Client: The target has a lone tryptophan, in a loop at the binding site. What protein is this, and what do we start from?

Consultant: It is an HTH cro/C1-type domain-containing protein from Rhizobiaceae, possibly just one domain of it, paired with an 82-residue minibinder. All structures and binding outcomes here are computed predictions, with no experimental measurement behind them.

Client: The target sequence is: MTYMVYIDQYGQLEIMGQGARETILTPALCRAARGLLDWTQTDLAEKAAVSRSTIRDYEGRHHDIHRATEAQLRLAFEEGGVKFVEIEGTGTGLCLPTA

The starting binder is: GKSITNYYNVFFAEPEDGDDKNMKLRLLVHPKDRPPVFLEARYRVGDDGDDDDDDDDDAAMVKAFKKARRALLAKAKAILAQ

Predicted starting complex, target first:
Amino acid sequence: MTYMVYIDQYGQLEIMGQGARETILTPALCRAARGLLDWTQTDLAEKAAVSRSTIRDYEGRHHDIHRATEAQLRLAFEEGGVKFVEIEGTGTGLCLPTA
Amino acid sequence: GKSITNYYNVFFAEPEDGDDKNMKLRLLVHPKDRPPVFLEARYRVGDDGDDDDDDDDDAAMVKAFKKARRALLAKAKAILAQ
């Protein structure tokens, strides 16, 4: 689930809504999400049911991953508490709510 | 609940100028009645020493990320206190 956000005419961040719209995971975002959760590549592999070598190769920019694999990683991050936020004109961000 | 517009923890991570080992971590800060501000910190995801164990490099990345995040959160607190 991705929060979609825009900047209004007064410079304020406003929520457009939430959606199942495709959010692009990148190697940088994957490492950042793991960092927020204090997860190693092995931790992510276990939680996402993805091999560690797939994660290592993805994060090192050696190998693209299939959409299904990307979804497994994103779901694991979301179940761990990370929220993906798409901000119009900026891109995809990550949030770990303190609740 | 918390509003997205008040989330001080929205982070953006991207490689710096095409270098896949030097990362720029940005934090979006939106003070009340002021424009949003991006804060930046940098961290490194590994060394060029490829003979090191992958586990050691991964733990170092997580530690470096946590340090950068802590620095950004401290700067954000200062801005929001103004």

How do they meet?

Consultant: The binder's first strand runs along the target's strand around Leu94. Its helix brings aspartates to target Arg34, Arg52 and Arg56, and lays Phe65 against target Ala32, Gly35 and Leu36. We compare each mutant with the working design, meaning the best so far.

Client: What does His30→Leu do, in a binder loop?

Consultant: The mutant is expected to bind about as well as the start, so His30 stays. Histidine hydrogen-bonds to target Gln12 and touches Leu13. Leucine cannot make that bond and keeps only the Leu13 contact, which suggests the bond adds little.

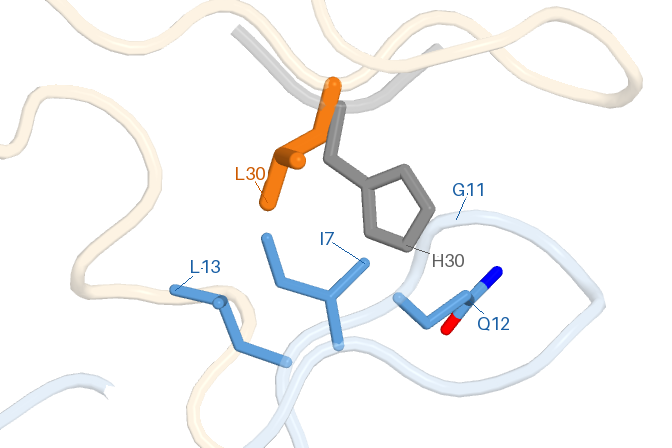
His30→Leu beside target Gln12 and Leu13, with the old side chain gray, the new one orange and target residues blue. Each close-up shows one of several predicted models, with close polar atoms joined by dashes; some don't hold up in repeat predictions, and the text doesn't count them.

Client: And Asp20→Glu + Lys66→Arg?

Consultant: Predicted binding is essentially unchanged, and neither is kept. Loop position 20 only grazes target Arg31 with either acid. In the helix, arginine takes over lysine's salt bridge to target Asp38. Both changes preserve charge, which probably explains the tie.

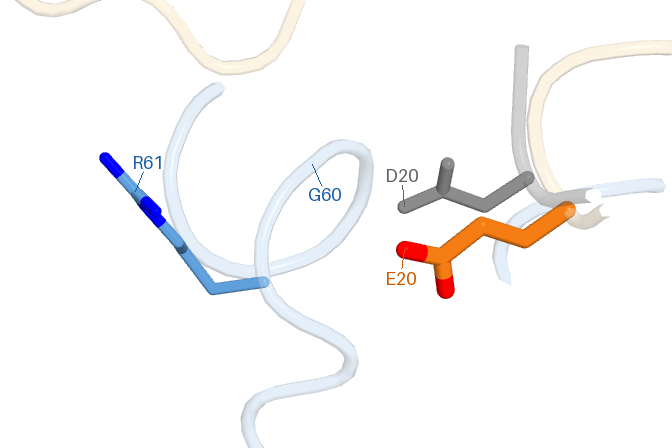
Asp20→Glu, shown with target Gly60 and Arg61.

Client: What about Tyr7→Leu, in the loop before the first strand?

Consultant: It is expected to be neither a stronger nor a weaker binder. Tyrosine rests against target Cys95, while leucine also reaches Tyr3 and Val85. Those nonpolar contacts suit leucine but bring no net gain, so Tyr7 stays.

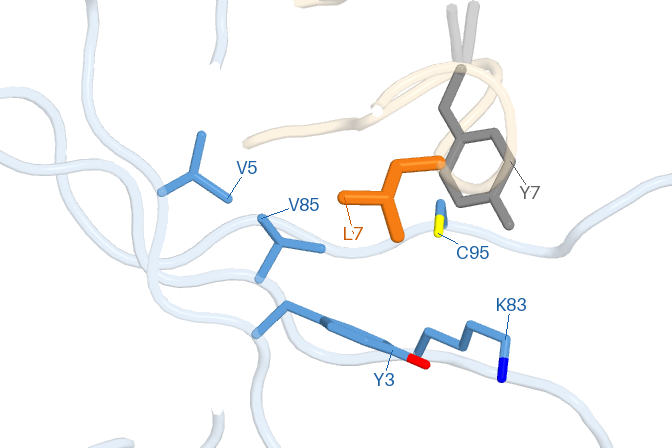
Tyr7→Leu among target Tyr3, Val85 and Cys95.

Client: How does Ala13→Leu + Phe65→Leu fare?

Consultant: This is expected to be a far weaker binder, and we drop it. Before the changes, Ala13 in the first strand lies just within reach of target Ala28, Leu29 and Ala32, and Phe65 covers Ala32, Gly35 and Leu36. The mutant has no reliable placement on the target. Crowding at 13 or loss of the broad ring at 65 could be responsible.

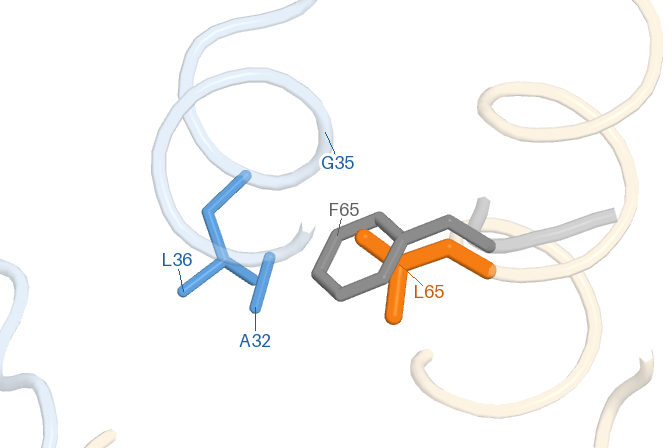
Phe65→Leu, shown with target Ala32, Gly35 and Leu36.

Client: What happens with Asn6→Asp, in the binder's opening loop?

Consultant: The mutant is expected to be a stronger binder and becomes the working design. Asparagine has no lasting target contact, and aspartate merely brushes Thr98. The neighbours change more: binder Tyr7 leaves target Cys95 and forms a backbone hydrogen bond with Thr98, while binder Tyr8 settles against Lys83 and Cys95. The benefit seems indirect, perhaps from a better alignment of this stretch with the target's strand.

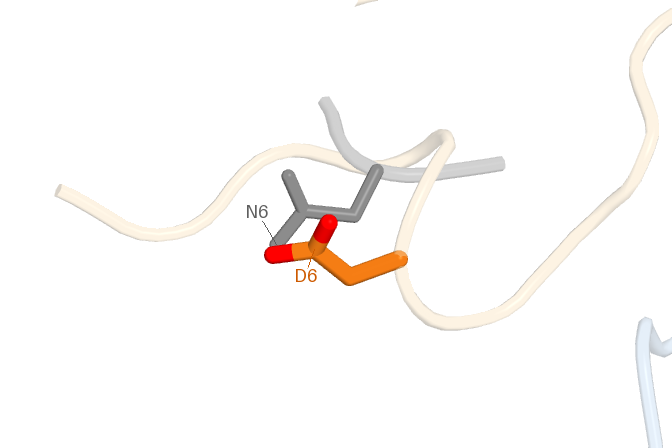
Asn6→Asp, with no target residue near enough to be drawn.

Client: And Glu14→Arg, in the first strand?

Consultant: Expect a much weaker binder, so Glu14 stays. Either side chain only skims target Ala28. Further along, binder Tyr7 and Asn9 lose their backbone bonds to target Thr98 and Leu96, and Tyr8 leaves Leu96. The reversed charge may be unwelcome near the target's arginine-rich surface, but the local contacts do not explain so large a drop.

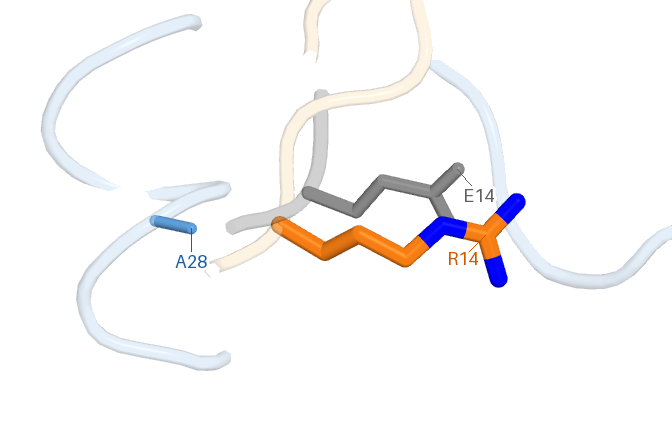
Glu14→Arg next to target Ala28.

Client: What comes of Asn22→Arg + Val62→Leu?

Consultant: Together they are expected to make a stronger binder, and both join Asp6 in the working design. Position 22, in the second strand, has no persistent target contact before or after. In the helix, valine hardly reaches target Arg34, Asp38 and Trp39, whereas the longer leucine nestles against Trp39, that lone tryptophan, and Thr40. Better nonpolar packing is a plausible reason, though neither change is tested alone.

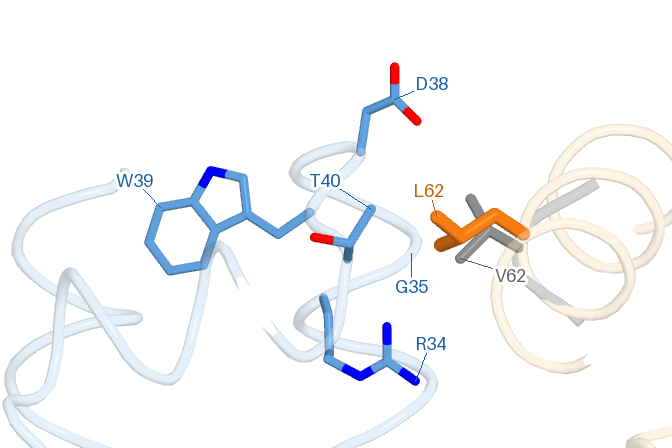
Val62→Leu beside target Asp38, Trp39 and Thr40.

Client: How about Tyr7→Arg + Tyr43→Arg?

Consultant: The pair is expected to give a far weaker binder and is discarded. Arg7 keeps the backbone bonding to target Thr98. In the third strand, Tyr43 lightly touches target Arg31 and Ala32, and arginine there loses contact. Binder Ala13 and Met23 also leave target Ala28, and Val45 leaves Arg31, although new contacts form elsewhere. Positive charge near target Arg31 may disturb this patch, but either change could contribute.

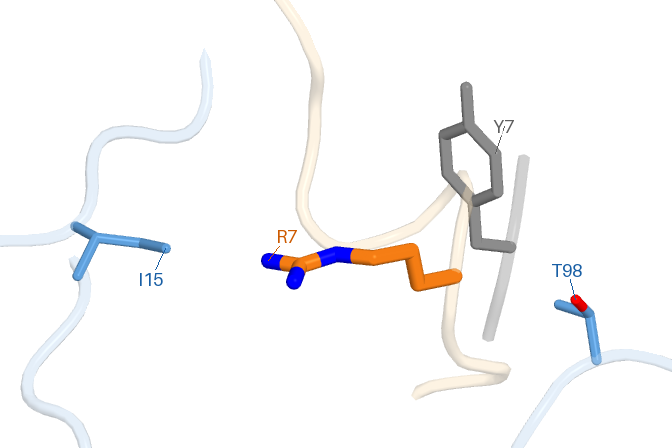
Tyr7→Arg, shown with target Ile15 and Thr98.

Client: What about Asp6→Asn + Asp58→Met?

Consultant: A much weaker binder is expected, so both aspartates stay. In the working design, Asp6 brushes target Thr98, while Asp58 in the helix forms a salt bridge with target Arg34 and accepts a hydrogen bond from the backbone of Gln41. Methionine can replace neither the charge nor that oxygen, and the mutant finds no dependable binding position. The starting design docks with Asn6, which casts suspicion on position 58 without isolating it.

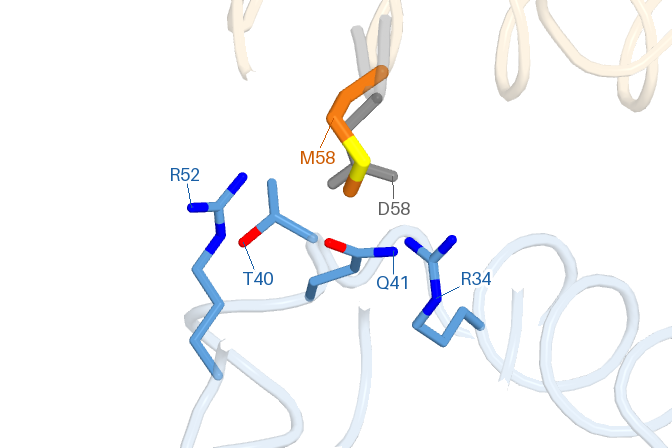
Asp58→Met among target Arg34, Thr40 and Gln41.

Client: And Phe65→Arg by itself?

Consultant: It is expected to be a weaker binder, and Phe65 stays. Arginine gains a salt bridge to target Asp38 and a hydrogen bond to the backbone of Gly35, but gives up the ring's contacts with Ala32 and Leu36. The binder shifts, and its Asp54 loses hold of target Arg52 and Arg56. Polar bonds apparently fail to make up for a flat ring on this nonpolar surface.

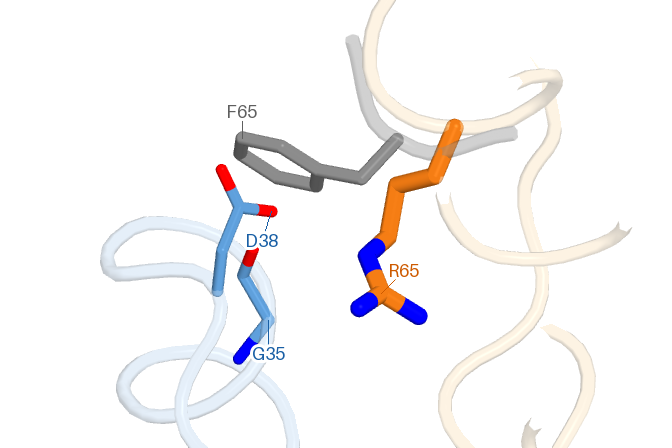
Phe65→Arg near target Gly35 and Asp38, with the old binder overlaid on the new pose.

Client: What does Phe11→Leu + Met23→Asp give?

Consultant: Predicted binding is about level, so we keep neither. In the first strand, Leu11 preserves the contact with target Leu36 and the backbone bond to Leu94. In the second, Asp23 still touches target Ala28 and adds a salt bridge to Arg31. Meanwhile binder Tyr7 and Asn9 lose their backbone pairing with the target. Gains and losses may cancel, and losing that pairing evidently need not mean weaker predicted binding.

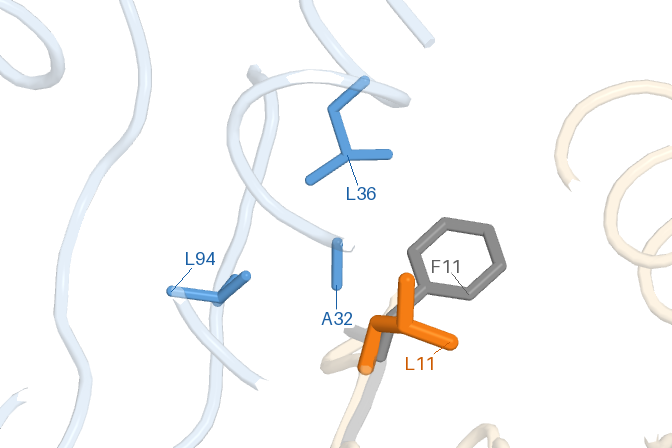
Phe11→Leu beside target Ala32, Leu36 and Leu94.

Client: How does Gly46→Ala + Lys66→Arg compare?

Consultant: It is expected to bind much like the working design, which stands. Loop position 46 stays clear of the target with either residue. Arg66 again preserves the salt bridge to target Asp38, suggesting that either positive side chain serves.

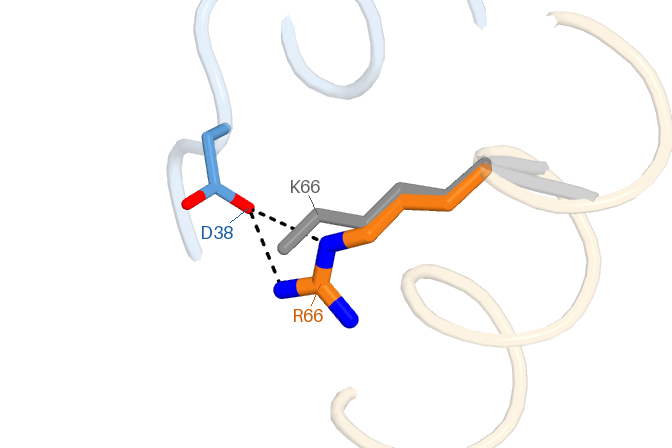
Lys66→Arg next to target Asp38.

Client: And Ala60→Lys, in the helix?

Consultant: No real difference in binding is expected, and Ala60 stays. Neither side chain engages the target, so the added charge presumably has nothing there to act on.

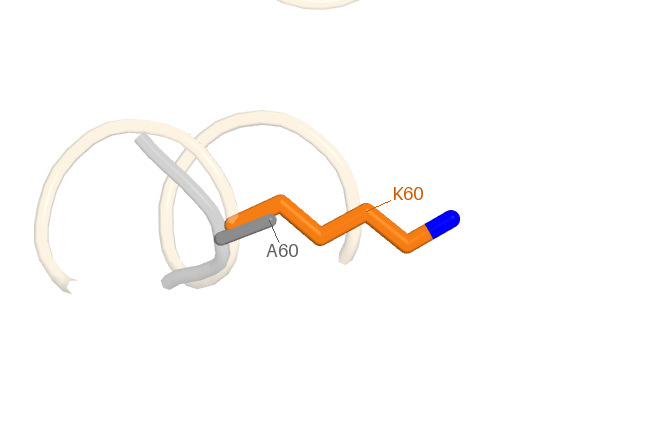
Ala60→Lys, with no target residue within drawing range.

Client: What about Ala71→Asp, further along that helix?

Consultant: The prediction is a binder of similar strength, so Ala71 remains. Alanine and aspartate both sit away from the target. An acid apparently gains nothing without a partner in reach.

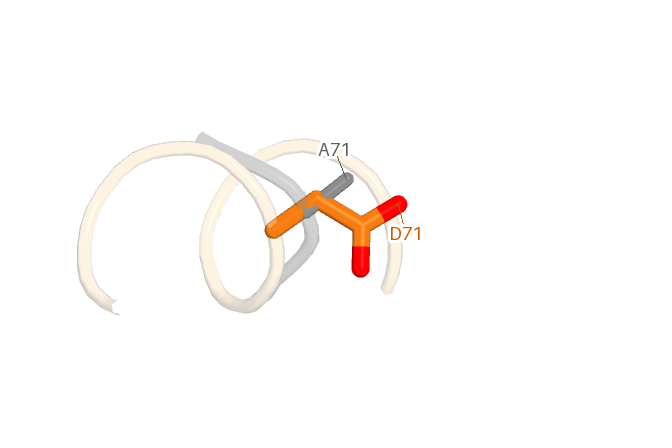
Ala71→Asp, with no target residue close enough to show.

Client: What happens with Ser3→Glu + Arg69→Phe?

Consultant: Binding is expected to stay about the same, and neither change is adopted. In the opening loop, glutamate reaches target Gln12, where serine has no lasting contact. In the helix, phenylalanine keeps arginine's contact with target Leu36 but cannot hydrogen-bond to its backbone. That bond may be dispensable, or the new contact may offset its loss.

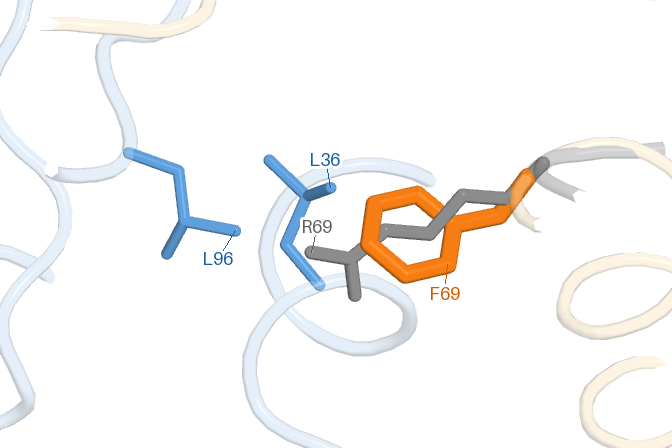
Arg69→Phe, shown with target Leu36 and Leu96.

Client: And Val45→Ile, in the loop after the third strand?

Consultant: The mutant is expected to be a comparable binder, so Val45 stays. Both branched, nonpolar side chains lean on target Arg31, and the extra carbon seems to add nothing useful.

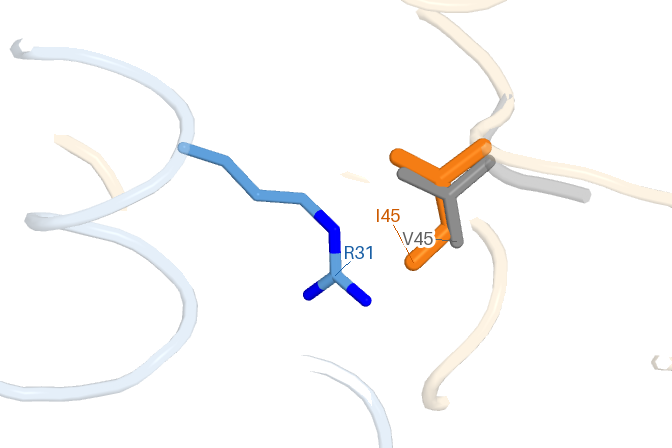
Val45→Ile against target Arg31.

Client: How does Tyr8→Ile + Arg34→Lys fare, both on the binder?

Consultant: It is expected to be a weaker binder and is set aside. Tyr8, in the first strand, spreads across target Lys83, Cys95, Leu96 and Pro97. Isoleucine loses all of this, and the backbone pairing at binder Tyr7 and Asn9 goes too. Binder loop position 34 moves only from no contact to a glancing one with target Gln12. The missing ring is the likelier cause, though the changes come together.

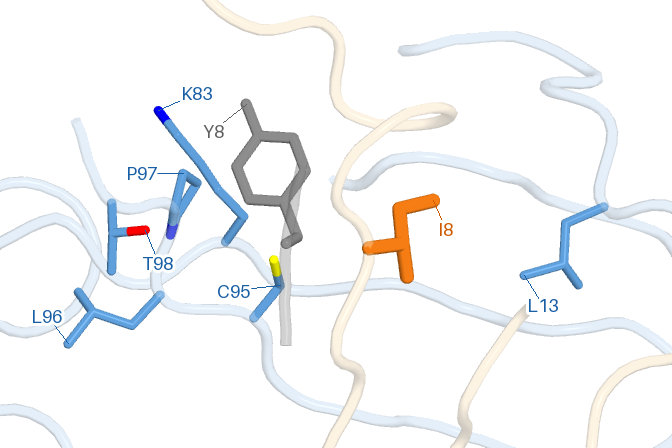
Tyr8→Ile among target Lys83, Cys95, Leu96 and Pro97.

Client: Which design is best overall?

Consultant: The one carrying Asn6→Asp + Asn22→Arg + Val62→Leu. It is expected to be a far stronger binder than the start, and its interface is predicted with confidence.

Its sequence is: GKSITDYYNVFFAEPEDGDDKRMKLRLLVHPKDRPPVFLEARYRVGDDGDDDDDDDDDAAMLKAFKKARRALLAKAKAILAQ

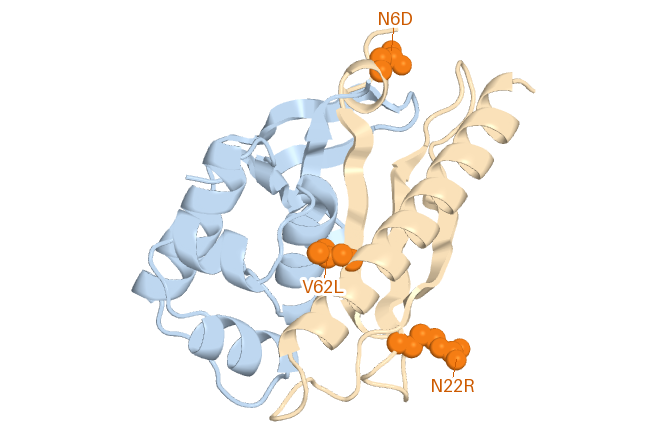
The final complex, with the target pale blue, the binder pale orange and side chains that differ from the start as orange spheres.

Client: So what does this target want from a binder?

Consultant: The predictions favor a strand paired with the target's backbone, through binder Tyr7, Asn9 and Phe11 to target Thr98, Leu96 and Leu94. Asp6 appears to help indirectly. Beside that pairing, they favor a broad ring at 8 and a nonpolar side chain at 11. Binder Phe12 covers target Ile87 and Thr90 through Gly93, although no mutant tests it.

On the helix, they favor phenylalanine at 65 over target Ala32, Gly35 and Leu36, and probably leucine at 62 against Trp39 and Thr40. Charges are complementary: binder Asp54, Asp55 and Asp58 meet target Arg56, Arg52 and Arg34, respectively, and lysine or arginine at 66 meets Asp38. Of those acids, only Asp58 is ever changed.

The predictions argue against arginine at binder positions 14 and 65. Less certainly, because the changes come in pairs, they also disfavor removing the acid at 58, shrinking the ring at 8, combining leucines at 13 and 65, or combining arginines at 7 and 43.